The starting design is a nanobody that lies against a mostly helical face of a STAS domain-containing protein from Thiomicrospira, using its CDR loops and part of its framework.

Target sequence: MSSQVTLPENLTIHHINDHFAELKQSILSENENLVFDAGQIDSIDTSGLQMLLALVENLKSREVSFNWQNVNSTLKDNALNIGLVSQLQLQ

Starting nanobody: QVQLQESGGGLVQAGGSLRLSCKASGITVSGSLMTWYRQAPGKERELVALILVGGITETVDSVKGRFTISRDNVQNTVYLEMNNLKPEDTAVYYCNAIDFEKLDMYWGQGTQVTVSS

All structures and binding changes described here come from computation, and none has been measured. Residues are numbered sequentially along each chain, without an antibody numbering scheme.

The binder's Thr35, Tyr37 and Asn96 form hydrogen bonds with target Gln50. In CDR3, Ile98, Leu103 and Met105 gather around target Phe20, while Asp104 forms a salt bridge with target Lys24. In CDR2, Leu50 and Leu52 cover target Leu53, and Glu58 rests against target Gly83. Each round alters the baseline, meaning the best design so far.

## Round 1: F100Y

What does adding a hydroxyl to this CDR3 ring do? F100Y is predicted to be beneficial and enters the baseline. The backbone hydrogen bond to target Asn58 remains, contact with target Glu57 is lost, and binder Leu103 now reaches target Leu55. The hydroxyl has no evident partner, so the gain may come from how the loop settles.

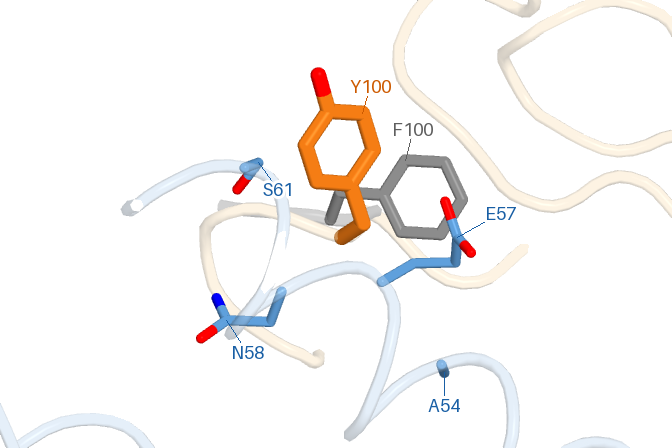
F100Y near target Ala54, Glu57, Asn58 and Ser61, with the old side chain gray, the new one orange and target residues blue. Here and below, any dashes link polar atoms that lie close in one sampled model; only those that persist from model to model count as bonds in the text.

## Round 2: L103N

How does a polar side chain of similar size fare in place of binder Leu103? With L103N, predicted binding is far weaker, and leucine stays. It nestles among target Phe20, Lys24, Ile27, Leu28, Ala54, Leu55 and Asn58, whereas the variant cannot be placed reliably on the target. An amide probably gains too little in this largely nonpolar pocket to repay shedding its water.

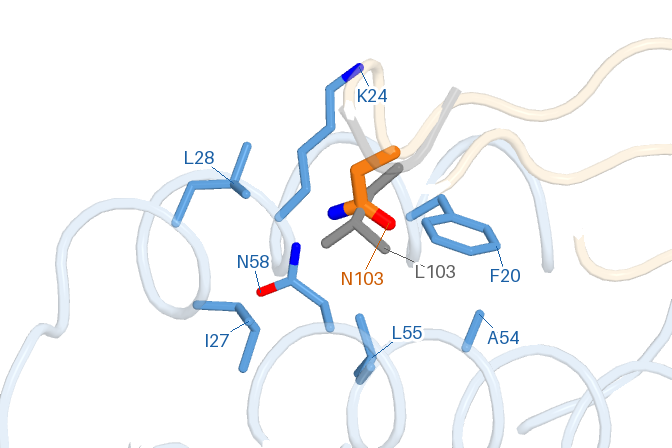
L103N laid onto the baseline's pose, near target Phe20, Ile27, Leu28 and Leu55.

## Round 3: L52Y

What happens when L52Y puts an aromatic ring into CDR2? The change is predicted to be neutral and is not kept. Tyrosine retains leucine's contacts with target Leu53 and Gln87 and adds target Leu84, so touching more surface does not by itself improve a design.

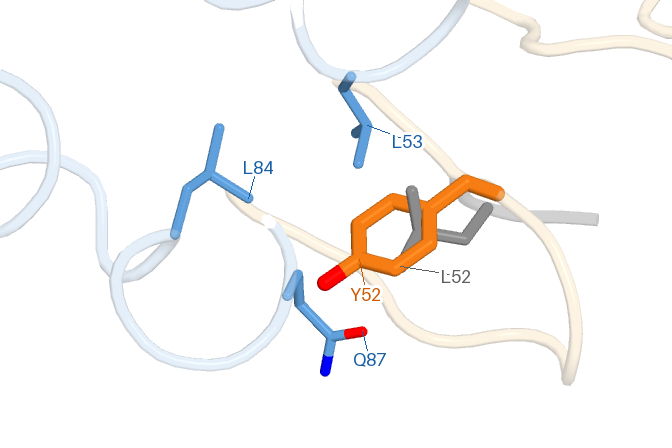
L52Y beside target Leu53, Leu84 and Gln87.

## Round 4: I56T

Does it matter if I56T makes another CDR2 residue smaller and more polar? Predicted binding is about the same, and the baseline stands. Both side chains only graze target Gln87, which suggests there is little interaction to lose.

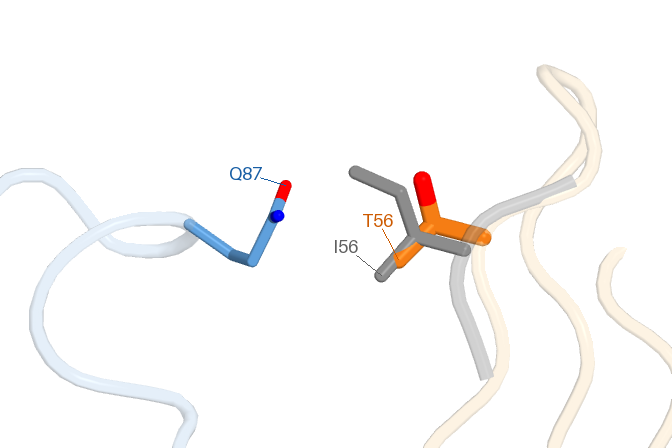
I56T beside target Gln87.

## Round 5: I98D

What follows when I98D brings a negative charge into CDR3? The calculation strongly disfavors it, so Ile98 remains. Isoleucine fits against target Phe20, Gln50 and Ala54. Aspartate loses the Gln50 contact, and binder Thr35 and Tyr37 lose their hydrogen bonds to that residue too. A carboxylate is probably costly to bury here, and it seems to unsettle the neighboring polar network.

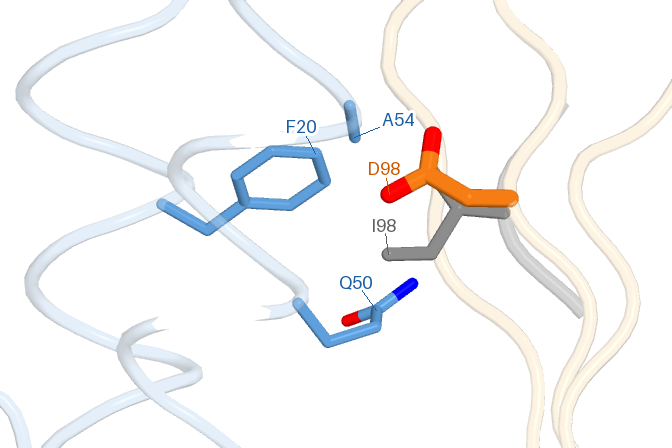
I98D among target Phe20, Gln50 and Ala54.

## Round 6: L52T

How does the interface respond to a shorter side chain in L52T? Affinity is expected to stay about level, and leucine is retained. Threonine gives up target Gln87 and only brushes target Leu53. Since a larger residue is also tolerated, this position appears to contribute little.

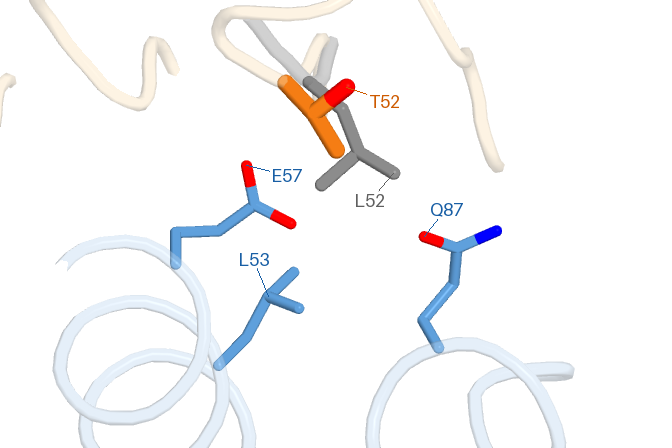
L52T near target Leu53, Glu57 and Gln87.

## Round 7: I98N

What if position 98 is polar but uncharged, as in I98N? This is expected to reduce affinity greatly and is discarded. Asparagine still meets target Phe20 and Ala54 and even hydrogen-bonds to target Gln50. However, binder Thr35 loses its hold on Gln50, and binder Leu52 parts from target Gln87. Taken with I98D, this suggests that the site needs nonpolar bulk, and that avoiding a charge is not enough.

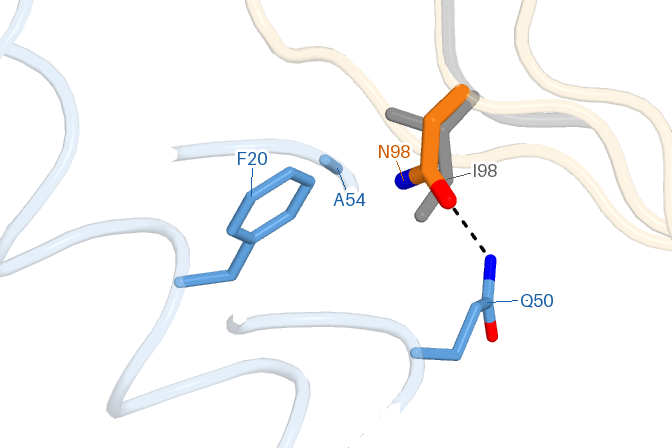
I98N among target Phe20, Gln50 and Ala54.

## Round 8: E58R and Y100K

What comes of introducing positive side chains through E58R and Y100K together? The pair is expected to enhance affinity, and both changes join the baseline. Where glutamate meets only target Gly83, arginine also lies against target Ile82 and hydrogen-bonds to the Gly83 backbone and target Gln87. Binder Lys100 keeps the backbone bond to target Asn58 and adds contact with target Ser61. Arginine's reach and hydrogen-bond donors plausibly suit the target's loop, but neither change can be credited alone.

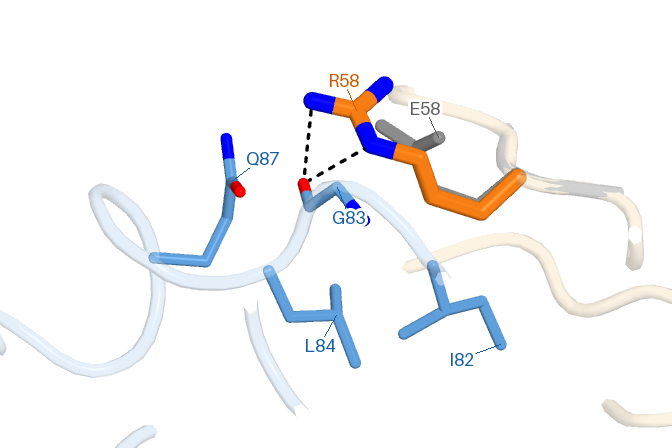
E58R beside target Ile82, Gly83, Leu84 and Gln87.

## Round 9: I56W and L103W

How do the bulky tryptophans of I56W and L103W fare? Predicted binding is weaker, and neither is kept. Binder Trp56 gains real contact with target Leu84 and Gln87, and binder Val60 meets target Ile82. Trp103, though, trades target Ile27 and Ala54 for Leu55. Hydrogen bonds from binder Arg58 to target Gly83 and from the binder's Glu101 backbone to target Asn58 also vanish. The pocket may be too tight for tryptophan, although either change could be responsible.

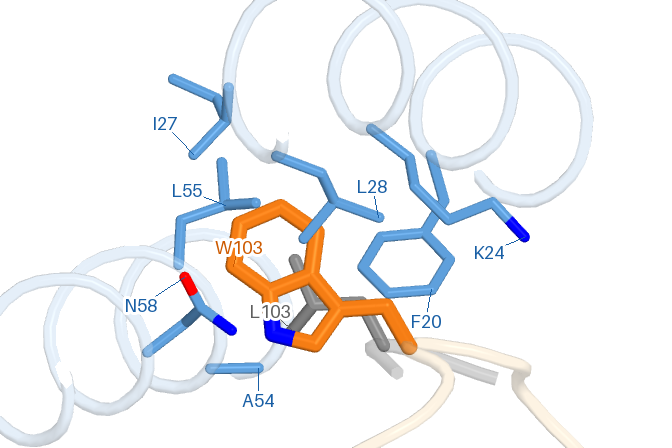
L103W among target Phe20, Ile27, Leu28, Ala54 and Leu55.

## Round 10: E101A

What is the effect of trimming away a CDR3 charge with E101A? The calculation is indifferent, so glutamate stays. Either residue bonds to target Asn58 through its backbone, which needs no particular side chain. A new contact between binder Lys100 and target Glu57 brings no evident gain.

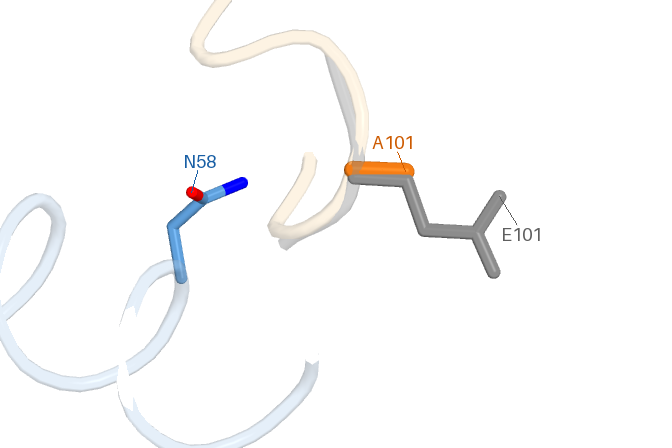
E101A beside target Asn58.

## Round 11: L33F and R58K

What happens when L33F enlarges a CDR1 residue while R58K swaps one positive side chain for another? The combination is predicted to be deleterious and is dropped. Phenylalanine keeps target Ala54 but exchanges target Leu53 for Glu57. Lysine preserves the bond to the target's Gly83 backbone and meets Leu84, yet lacks arginine's fit against Ile82 and Gly83 and its bond to Gln87. Either set of losses could explain the result.

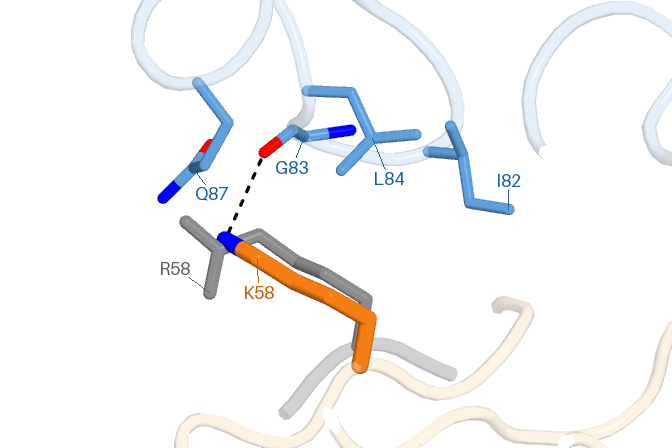
R58K beside target Ile82, Gly83, Leu84 and Gln87.

## Round 12: K102F

Does a hydrophobic ring next to binder Leu103 alter the picture? K102F is predicted to be neutral, leaving the baseline as it is. Like lysine, phenylalanine only skims target Lys24 and Leu28, probably too distantly to bury much surface.

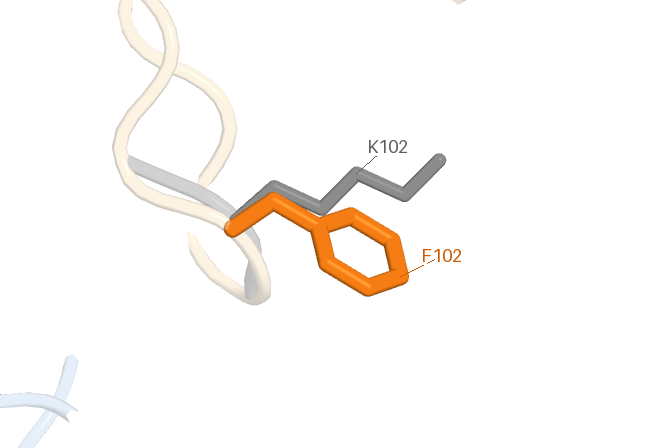
K102F, with no target residue close enough to be drawn.

## Round 13: E101S

What does a small polar residue do in E101S? Predicted binding is essentially unchanged, and serine is not adopted. The binder's backbone bond to target Asn58 persists, just as it does with alanine.

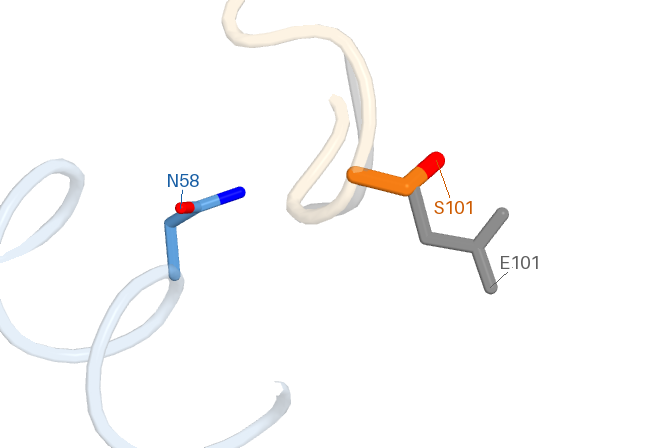
E101S beside target Asn58.

## Round 14: T35D and L103M

How does an acid in CDR1, T35D, combine with the flexible side chain of L103M? The pair is strongly disfavored by the calculation and is set aside. Aspartate still hydrogen-bonds to target Gln50 but loses threonine's close fit against it. Methionine keeps most of the pocket contacts, exchanging target Ala54 for Leu55, and binder Lys100 gains target Glu57. Burying a charge beside Gln50 is a plausible cost, though methionine's share cannot be separated.

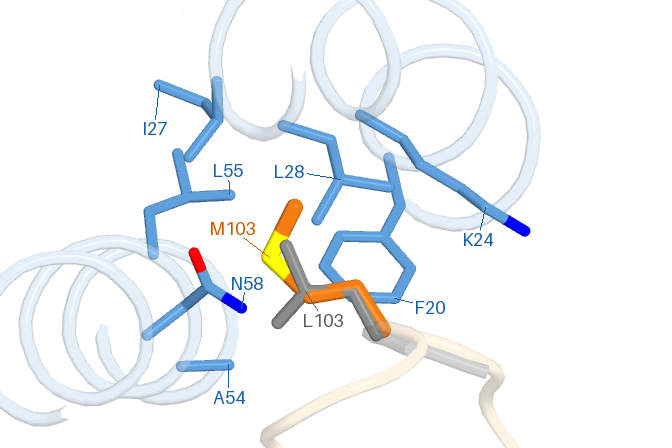
L103M among target Phe20, Ile27, Leu28, Ala54 and Leu55.

## Round 15: L50F and R58H

What results when L50F and R58H both place rings in CDR2? They are expected to reduce affinity sharply, so the baseline holds. Binder Phe50 extends beyond target Leu53 to Gln50 and Leu84. Binder Leu47 also meets target Gln50, but binder Asn96 and Ile98 lose touch with it, and binder Leu33 leaves target Leu53. Histidine contacts target Ile82 and bonds to its backbone, giving up Gly83 and Gln87. Crowding around Gln50, a poorer grip on the loop, or both may be at work.

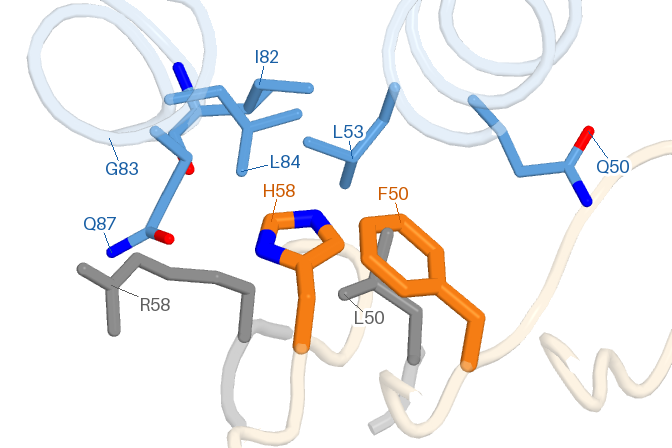
L50F and R58H near target Gln50, Leu53, Ile82, Gly83 and Leu84.

## Round 16: E101L

What if E101L makes this CDR3 position hydrophobic? The predicted effect is neutral, and glutamate remains. Leucine makes the same backbone bond to target Asn58 as every other residue tried here, so the side chain seems to matter little.

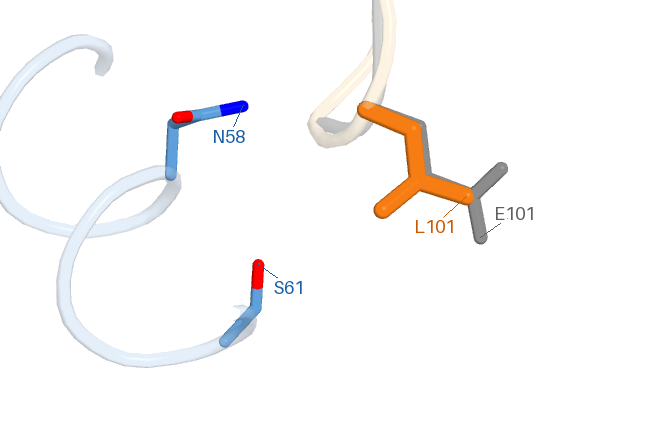
E101L near target Asn58 and Ser61.

## Round 17: K100L

How does leucine fare one position earlier, in K100L? Predicted binding is stronger, and the change is carried forward. The backbone bond to target Asn58 survives, while the side chain leaves target Ser61 for Ala54 and Glu57. Leucine probably suits the alanine methyl and the nonpolar stem of the glutamate on this helix.

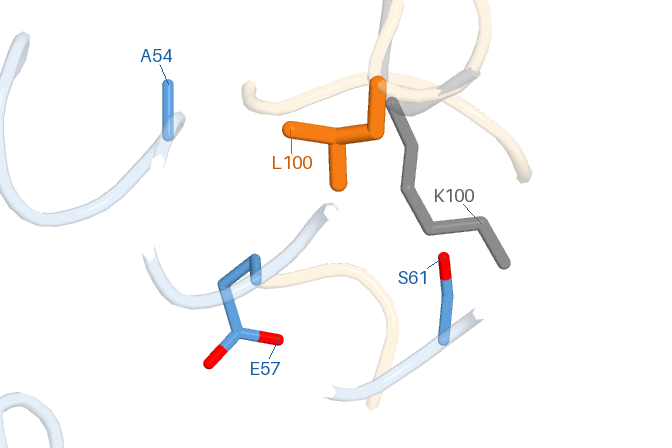
K100L beside target Ala54, Glu57 and Ser61.

## The resulting design

The best design differs from the start by E58R and F100L, and its predicted binding is far stronger, with a confidently modelled interface.

Final nanobody: QVQLQESGGGLVQAGGSLRLSCKASGITVSGSLMTWYRQAPGKERELVALILVGGITRTVDSVKGRFTISRDNVQNTVYLEMNNLKPEDTAVYYCNAIDLEKLDMYWGQGTQVTVSS

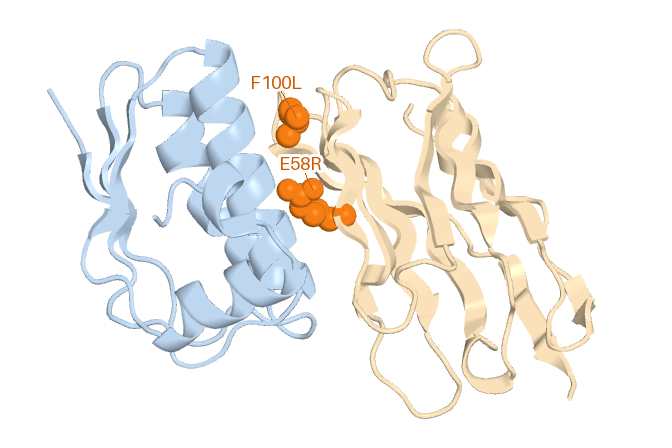
The final complex, with the target pale blue, the binder pale orange and the side chains that differ from the start as orange spheres.

The predictions favor aliphatic side chains at binder positions 98 and 103, against the patch around target Phe20 and Ala54. Polar replacements for Ile98 or Leu103 are strongly disfavored even as single changes. Next to that patch, the favored designs keep binder Thr35, Tyr37 and Asn96 hydrogen-bonded to target Gln50, and binder Leu33 and Leu50 against target Leu53.

At binder position 100, leucine is favored over lysine. Arginine at 58 appears to suit the target's Ile82 and Gly83, although that evidence comes only from paired changes. Binder positions 52, 56, 101 and 102 tolerate the single changes tried but gain nothing from them.

Above all, the predictions argue against polar groups in the hydrophobic patch and acids beside target Gln50. Less certainly, they also argue against aromatic bulk in place of the binder's leucines at 33, 50 and 103.